Side-chain substitutions in a minibinder against a bacterial L-dopachrome isomerase

The binder covered a surface of bacterial L-dopachrome isomerase formed by the end of a helix and the following loop, the amino terminus, and a carboxy-terminal loop bearing aromatic residues. A strand and another helix completed the site, which the 70-residue minibinder met mainly with its first two helices.

Target sequence: MPMIEAKVTVELPAEKRDVLRAEFGKAISLMGKPESYLMVNLLDKQDLYFGGKKLDKGAYVEVKVLGGVDGGASGKMTARLCEILQKELGIPGNAVYVSYWGTANWGWNGGNF

Starting binder sequence: GESAEERRERFIEKYRENARRVIANLEEAGEDPEDIREAIYSLYEDYLIIARHMGITGFTLEDYEDVINN

Computed backbone of the complex, before any changes:
Amino acid sequence: MPMIEAKVTVELPAEKRDVLRAEFGKAISLMGKPESYLMVNLLDKQDLYFGGKKLDKGAYVEVKVLGGVDGGASGKMTARLCEILQKELGIPGNAVYVSYWGTANWGWNGGNF
Amino acid sequence: GESAEERRERFIEKYRENARRVIANLEEAGEDPEDIREAIYSLYEDYLIIARHMGITGFTLEDYEDVINN
Repeated sequence: MPMIEAKVTVELPAEKRDVLRAEFGKAISLMGKPESYLMVNLLDKQDLYFGGKKLDKGAYVEVKVLGGVDGGASGKMTARLCEILQKELGIPGNAVYVSYWGTANWGWNGGNF
Repeated sequence: GESAEERRERFIEKYRENARRVIANLEEAGEDPEDIREAIYSLYEDYLIIARHMGITGFTLEDYEDVINN
């Protein structure tokens, strides 16, 4: 059970939102998670500051999963997310943070897993 | 309505569909076979949790092994 939330500085028109949703859906396989249970939230026009300076093009991505986070898998996920963000939005990898969160406490459909 | 056997069979089919998609995605990404097996095992563990949540019985390690060996 996965969730990806991406905060980006740039504006996301509908076409880019669809591409990101599709690419994030494929990428979550690196974490051993199914797209069929994936929720994606895309937040554009975010004010991101890094090292005290406002980023013209930047992103902060949170990847949350039920269970544990494997370091090898998440490393591959970070590389793939940076590749997607560079290709689709022109965001350089040095302006991207990704954080990973695993939990045993995940609710869905009126109950916890 | 749907029998418990029919619910179980549909659950297993959905697992197999998702697992094959994960395999295809990771093969396209150039992942080596051991990493793919680990990802599919992680997916199987999630589906055990889902099966328990839905009251599905008869989903076992054999279902994982069938996916990785075929």

All structures and binding changes came from a predictive model's assessment of each interface, and none was measured. Each variant was made from the best design so far, called the template, and compared with it.

(1) Changing Asn25 to Asp and Asp46 to Gly weakened predicted affinity. In the template, binder Asn25 in the first helix hydrogen-bonded to target Ser29, while Asp46 in the second bonded to the backbone of target Met1 and formed a salt bridge with target Lys33. The variant could not be placed reliably. Glycine removes the carboxylate and tends to destabilize helices, but the two effects were not separated.

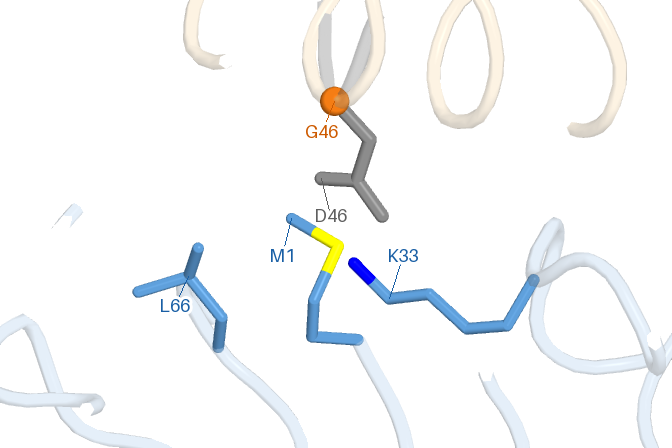
Asp46 to Gly, overlaid on the template pose, with the old residue gray, the new one orange, and target Met1, Lys33 and Leu66 blue. These views use one predicted model apiece and draw its polar contacts as dashes; the text follows the consensus of the predictions, so the two can differ.

(2) Asn25 to Arg, compared with the template, was predicted to reduce affinity. The asparagine had hydrogen-bonded to target Ser29, and no dependable arrangement emerged with arginine. A long cationic side chain may have suited neither that short bond nor the nearby target Lys26.

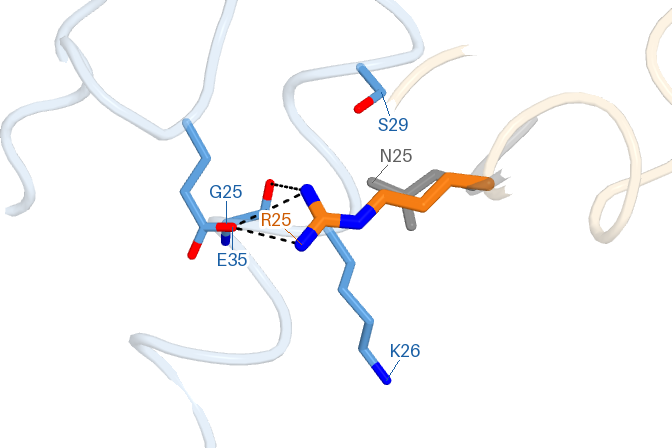
Asn25 to Arg, beside target Lys26, Ser29 and Glu35.

(3) According to the structural model, Val22 to Arg with Ala39 to Leu decreased binding. Binder Val22 had rested against target Ser29, while Ala39, in the second helix, only grazed target Ser29 and Gly32. Larger residues may have crowded this close approach, although the variant's position was too uncertain to show it.

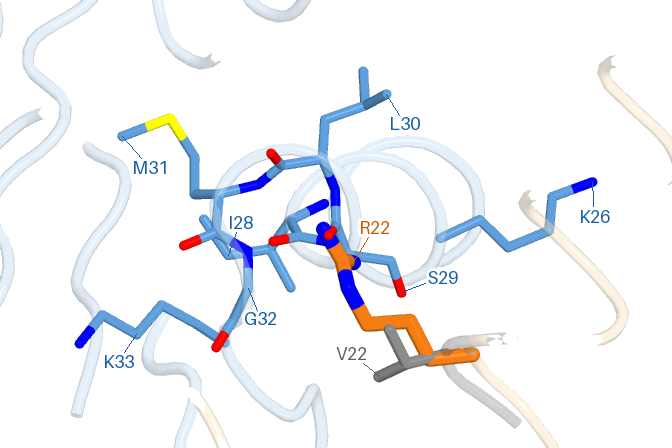
Val22 to Arg, overlaid on the template pose near target Ser29, Leu30 and Gly32.

(4) Val22 to Thr with Leu26 to Tyr probably impaired binding, as modelled. Both first-helix residues had lain against target Ser29, and the leucine also met target Leu30. No reliable complex was obtained, so added polarity and added bulk both remained possible causes.

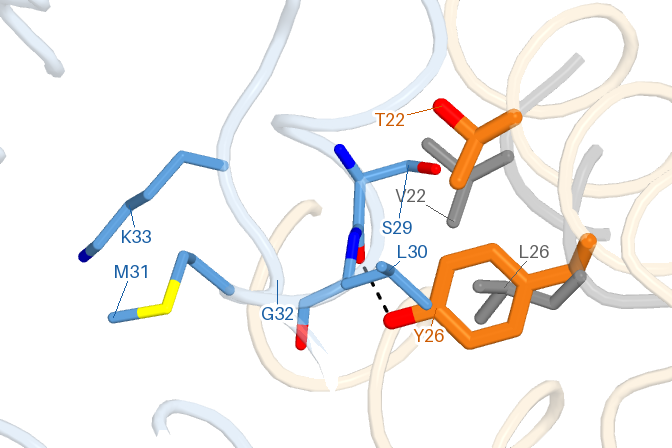
Leu26 to Tyr and Val22 to Thr, facing target Ser29 through Lys33.

(5) Applied to the template, Asn25 to Ser with Leu43 to Ile was predicted to disfavor binding. The original residues had supplied a hydrogen bond to target Ser29 and packing against target Pro34, respectively. Serine's shorter reach or isoleucine's branching could have disturbed these, but the variant's placement was unresolved.

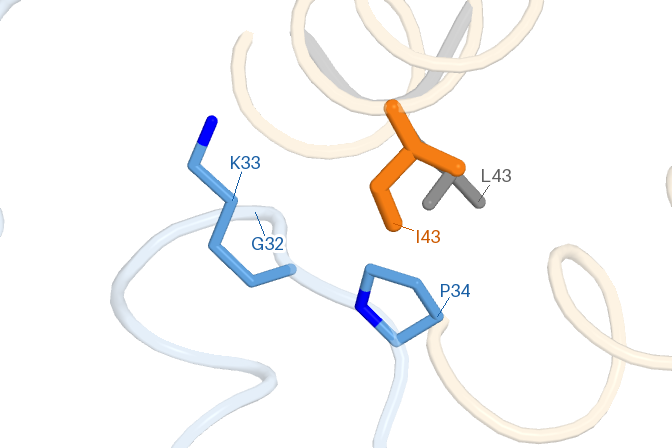
Leu43 to Ile, overlaid on the template pose beside target Gly32, Lys33 and Pro34.

(6) The predicted affinity of the Ala29 to Tyr variant came out far ahead of the template's. Alanine, late in the first helix, had made no consistent contact. Tyrosine lay against target Lys26, Ala27, Leu30 and Arg80 and hydrogen-bonded to the Ala27 backbone, while binder Glu28 gained a salt bridge to target Lys26. The ring plausibly covered unused nonpolar surface, including the aliphatic stems of the basic residues. This variant became the template.

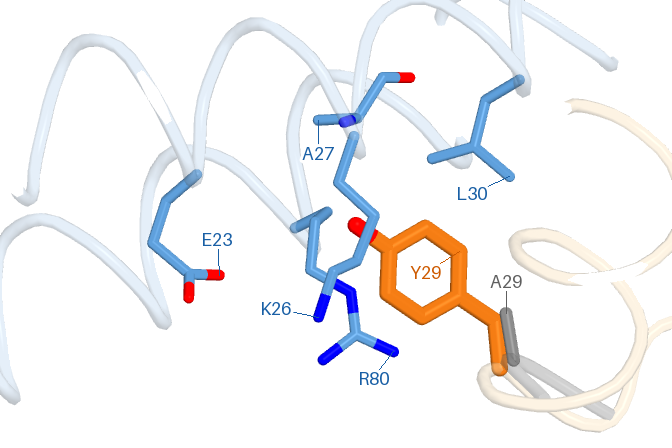
Ala29 to Tyr, among target Lys26, Ala27, Leu30 and Arg80.

(7) Changing Leu26 to Ala and Glu31 to Arg greatly weakened predicted affinity. Both original residues had touched target Leu30, and the glutamate, in the loop between the binder helices, had paired with target Lys76. The model found no trustworthy arrangement. Lost nonpolar packing and repulsion from the lysine were both reasonable explanations.

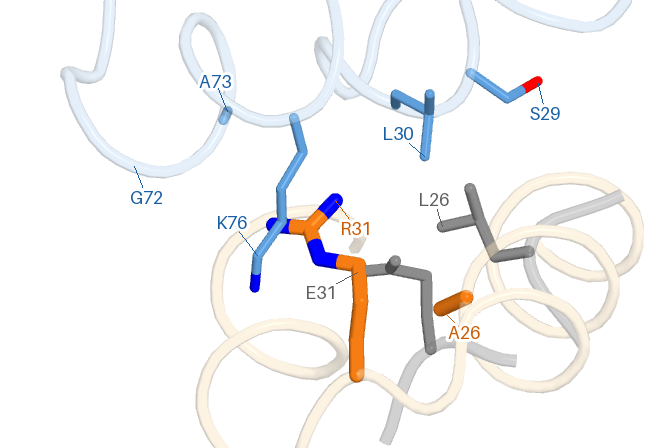
Glu31 to Arg and Leu26 to Ala, with target Ser29, Leu30 and Lys76.

(8) Tyr29 to Lys, relative to the template, was predicted to reduce affinity sharply. Without the ring that had spanned target Lys26, Ala27, Leu30 and Arg80, the binder could no longer be positioned with confidence. Length alone seemed insufficient here, and a positive charge was probably ill suited to the basic neighbours.

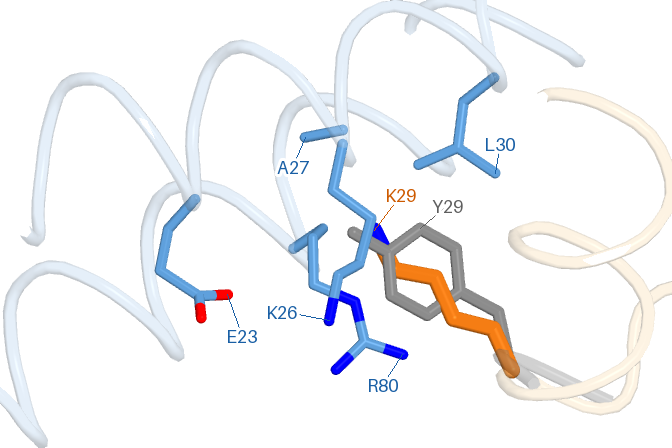
Tyr29 to Lys, overlaid on the template pose near target Lys26, Leu30 and Arg80.

(9) In the structural model, Ile50 to Lys decreased binding. This second-helix isoleucine had contacted target Met1 and Tyr37. Lysine still touched Tyr37 and hydrogen-bonded to it, but lost Met1. Binder Tyr47 also reached target Tyr37, whereas binder Asp46 lost its hold on target Met1 and binder Leu43 its backbone bond to target Gly32. The new contacts apparently failed to compensate for these losses.

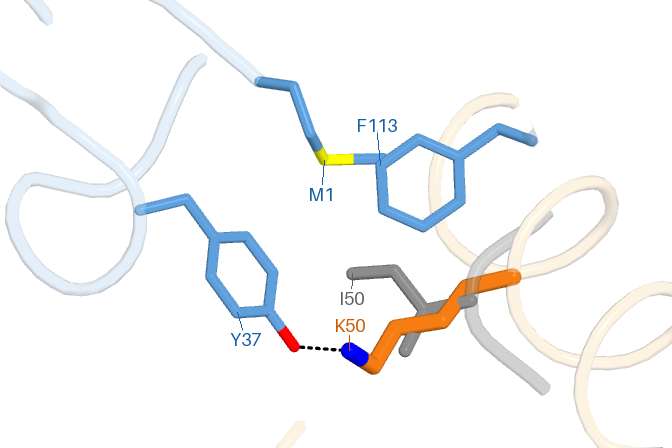
Ile50 to Lys, beside target Met1, Tyr37 and Phe113.

(10) Ala39 to Met was predicted to impair binding. Where alanine had only brushed the surface, methionine packed against target Gly32, and binder His53 gained contact with target Gly111. However, hydrogen bonds from binder Leu43 to target Gly32 and from binder Asp46 to target Met1 disappeared, suggesting that the extra bulk shifted the second helix.

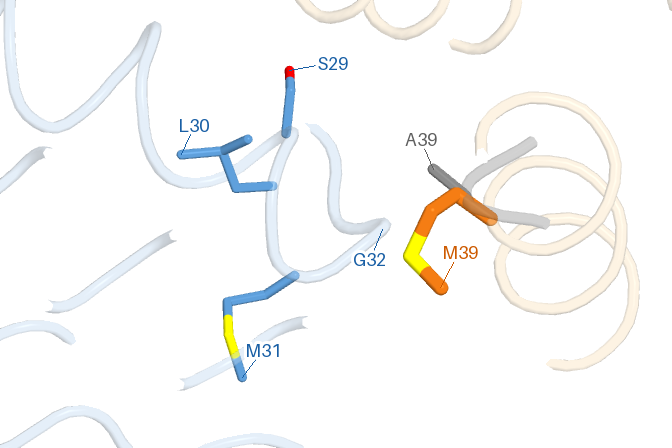
Ala39 to Met, facing target Ser29 through Gly32.

(11) Introduced into the template, Leu43 to Thr with His53 to Tyr favored predicted binding. Threonine gave up packing against target Pro34, but kept the backbone bond to target Gly32 and added a side-chain bond to that backbone. Tyrosine retained histidine's contacts with target Trp108 and Phe113, reached target Gly111 and Asn112, and hydrogen-bonded to the target backbone at Trp108, Asn109 and Gly111. Binder Tyr47 also bonded to target Ser36, and binder Ile49 met target Met1. Both hydroxyl groups seemed suited to exposed loop backbone, though neither substitution could be credited alone. Both were carried forward.

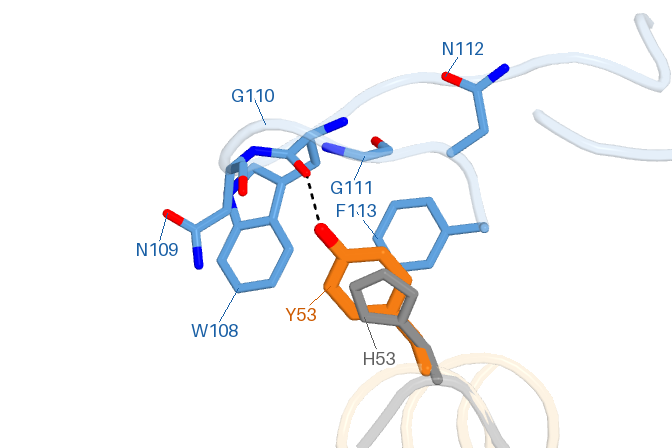
His53 to Tyr, alongside target Trp108 through Phe113.

(12) The computed affinity of the Asp46 to Trp variant came out about even with the template's. Tryptophan surrendered the hydrogen bond to target Met1 and the salt bridge to target Lys33, while extending onto target Pro2 and Tyr37. Other contacts shifted in both directions: binder Met54 reached target Trp108, for example, while binder Tyr53 lost its bond to target Asn109. Broader packing may have offset the polar losses. Aspartate was retained.

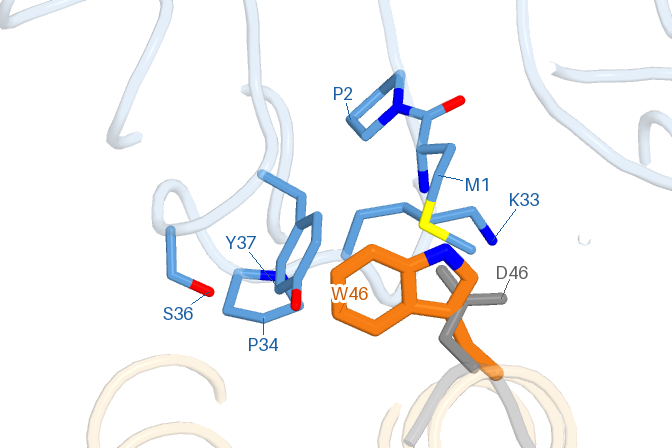
Asp46 to Trp, among target Met1, Pro2, Lys33, Pro34 and Tyr37.

(13) Changing Glu31 to Gln left predicted affinity essentially as it was. Glutamine kept the packing against target Leu30 and Lys76 and replaced the salt bridge to that lysine with a hydrogen bond. A neutral polar partner therefore appeared sufficient, and the template was unchanged.

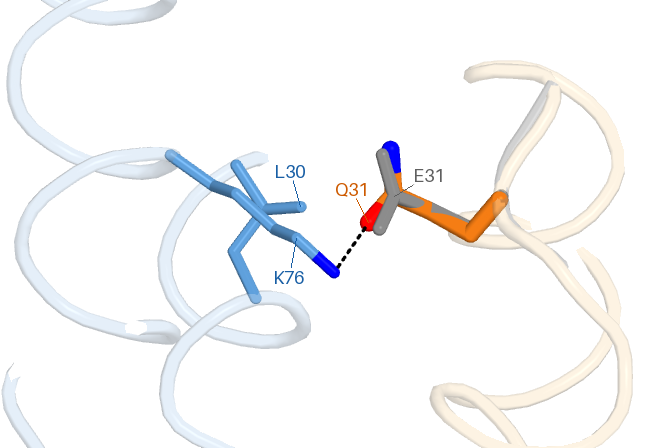
Glu31 to Gln, beside target Leu30 and Lys76.

(14) Glu28 to Ser, compared with the template, was expected to preserve affinity. A hydrogen bond to target Lys26 took the place of the salt bridge, suggesting that charge mattered little at this first-helix position. The substitution was not retained.

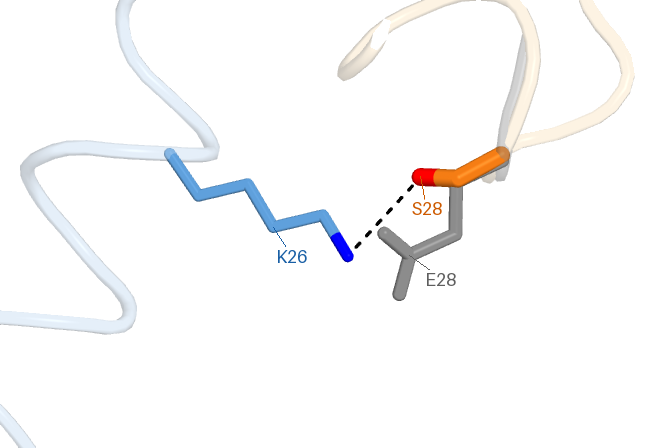
Glu28 to Ser, opposite target Lys26.

(15) According to the model, Glu28 to Asn left binding largely unaffected. Asparagine made no persistent target contact, and binder Asn18 lost its packing against target Pro34. The interaction with target Lys26 thus seemed dispensable, as surface ion pairs often are. The template kept its glutamate.

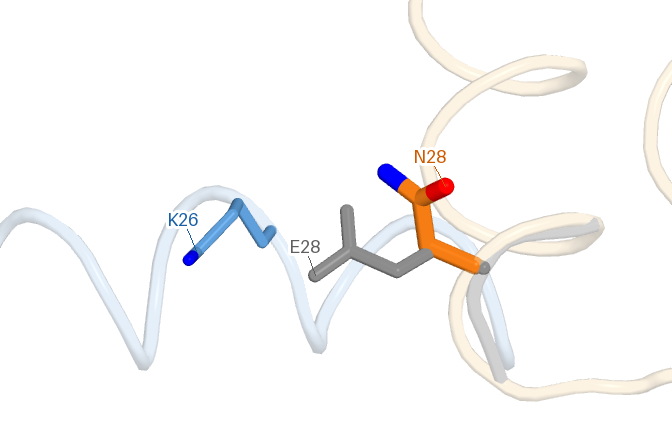
Asn in place of binder Glu28, opposite target Lys26.

(16) Asn18 to Glu probably improved binding, by the model's estimate. Like asparagine, this first-helix glutamate touched target Pro34 and hydrogen-bonded to target Ser36, but it also bonded to the backbone of target Glu35 and Ser36. Its longer side chain plausibly brought a carboxylate within reach of the loop's amide groups, outweighing a lost bond between binder Tyr47 and target Ser36. This variant became the template.

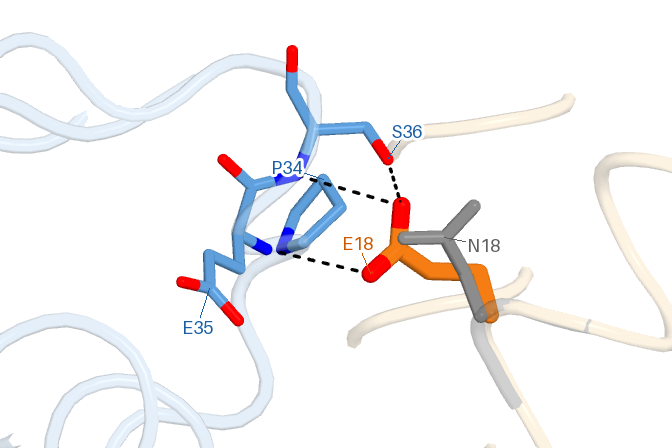
Asn18 to Glu, beside target Pro34, Glu35 and Ser36.

(17) Applied to the template, Glu18 to Asp with Glu28 to Asp was roughly neutral for predicted binding. Binder Asp18 kept its contacts with target Pro34 and Ser36 but lost the backbone bonds, while binder Asp28 maintained the salt bridge to target Lys26 and packed against it. Among other shifts, binder Lys14 gained a bond to target Ser36. Such gains may have compensated, or negative charge at position 18 may have mattered more than reach. Neither substitution was kept.

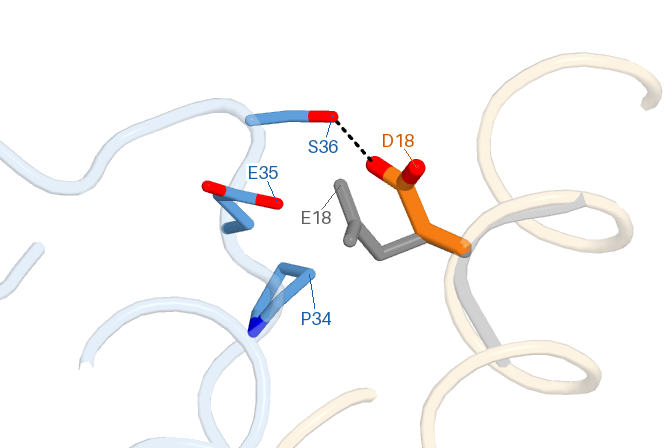
Glu18 to Asp, beside target Pro34, Glu35 and Ser36.

(18) The predicted affinity of the Asp46 to Trp variant, made on the current template, came out behind. Tryptophan again exchanged the polar bonds to target Met1 and Lys33 for contact with target Pro2, but this time did not reach target Tyr37, and binder Glu18 lost its bond to the backbone of target Glu35. Since this template differed from that of variant 12 only at position 18, tolerance of the bulky ring seemed to depend on how the binder held the adjoining target loop.

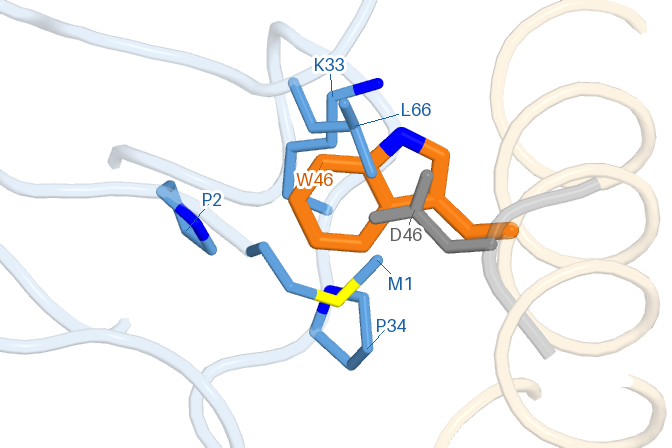
Asp46 to Trp, among target Met1, Pro2, Lys33, Pro34 and Leu66.

(19) Changing Val22 to Thr and Glu31 to Tyr weakened predicted affinity. Threonine still rested against target Ser29, and tyrosine against target Leu30 and Lys76, but the salt bridge vanished without the replacement hydrogen bond that glutamine had offered. Either that loss or the added polarity at binder position 22 could have been responsible.

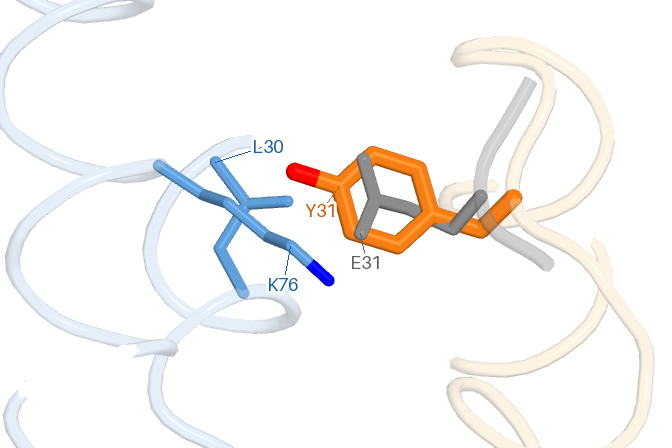
Glu31 to Tyr, beside target Leu30 and Lys76.

The best design overall was variant 16, which combined Asn18 to Glu, Ala29 to Tyr, Leu43 to Thr and His53 to Tyr. Its interface was modelled with confidence, and its predicted binding was far better than that of the starting design.

Final binder sequence: GESAEERRERFIEKYREEARRVIANLEEYGEDPEDIREAIYSTYEDYLIIARYMGITGFTLEDYEDVINN

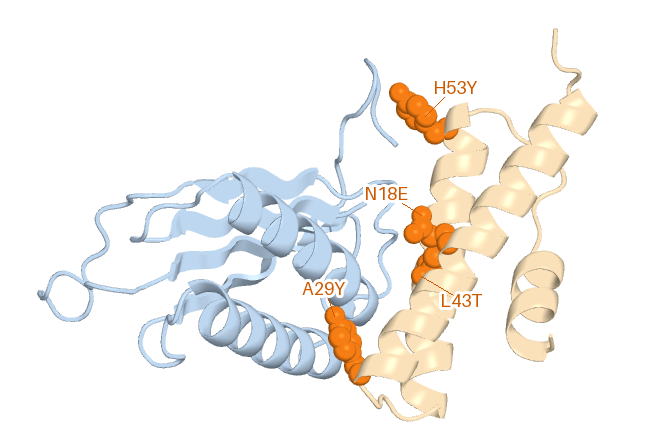
The final complex, with the target pale blue, the binder pale orange, and side chains differing from the start as orange spheres.

Taken together, the predictions most clearly favored tyrosine at binder position 29, covering the target patch of Lys26, Ala27, Leu30 and Arg80. They also favored an acidic residue at binder position 18, facing target Pro34 through Ser36, and the binder pair Thr43 and Tyr53, tested only together, which bonded to the target backbone at Gly32 and in the carboxy-terminal loop. Binder Asp46 was the more dependable partner for target Met1 and Lys33, with nonpolar Ile50 beside it. Binder position 31 accepted glutamate or glutamine opposite target Lys76, and position 28 tolerated several polar residues.

The predictions argued against lysine at binder positions 29 and 50, arginine at 25, and a residue as bulky as methionine at 39. They also supported keeping binder Val22, Asn25 and Leu26 against the target helix at Ser29 and Leu30, since every variant altering them fared worse, although most of that evidence came from paired substitutions.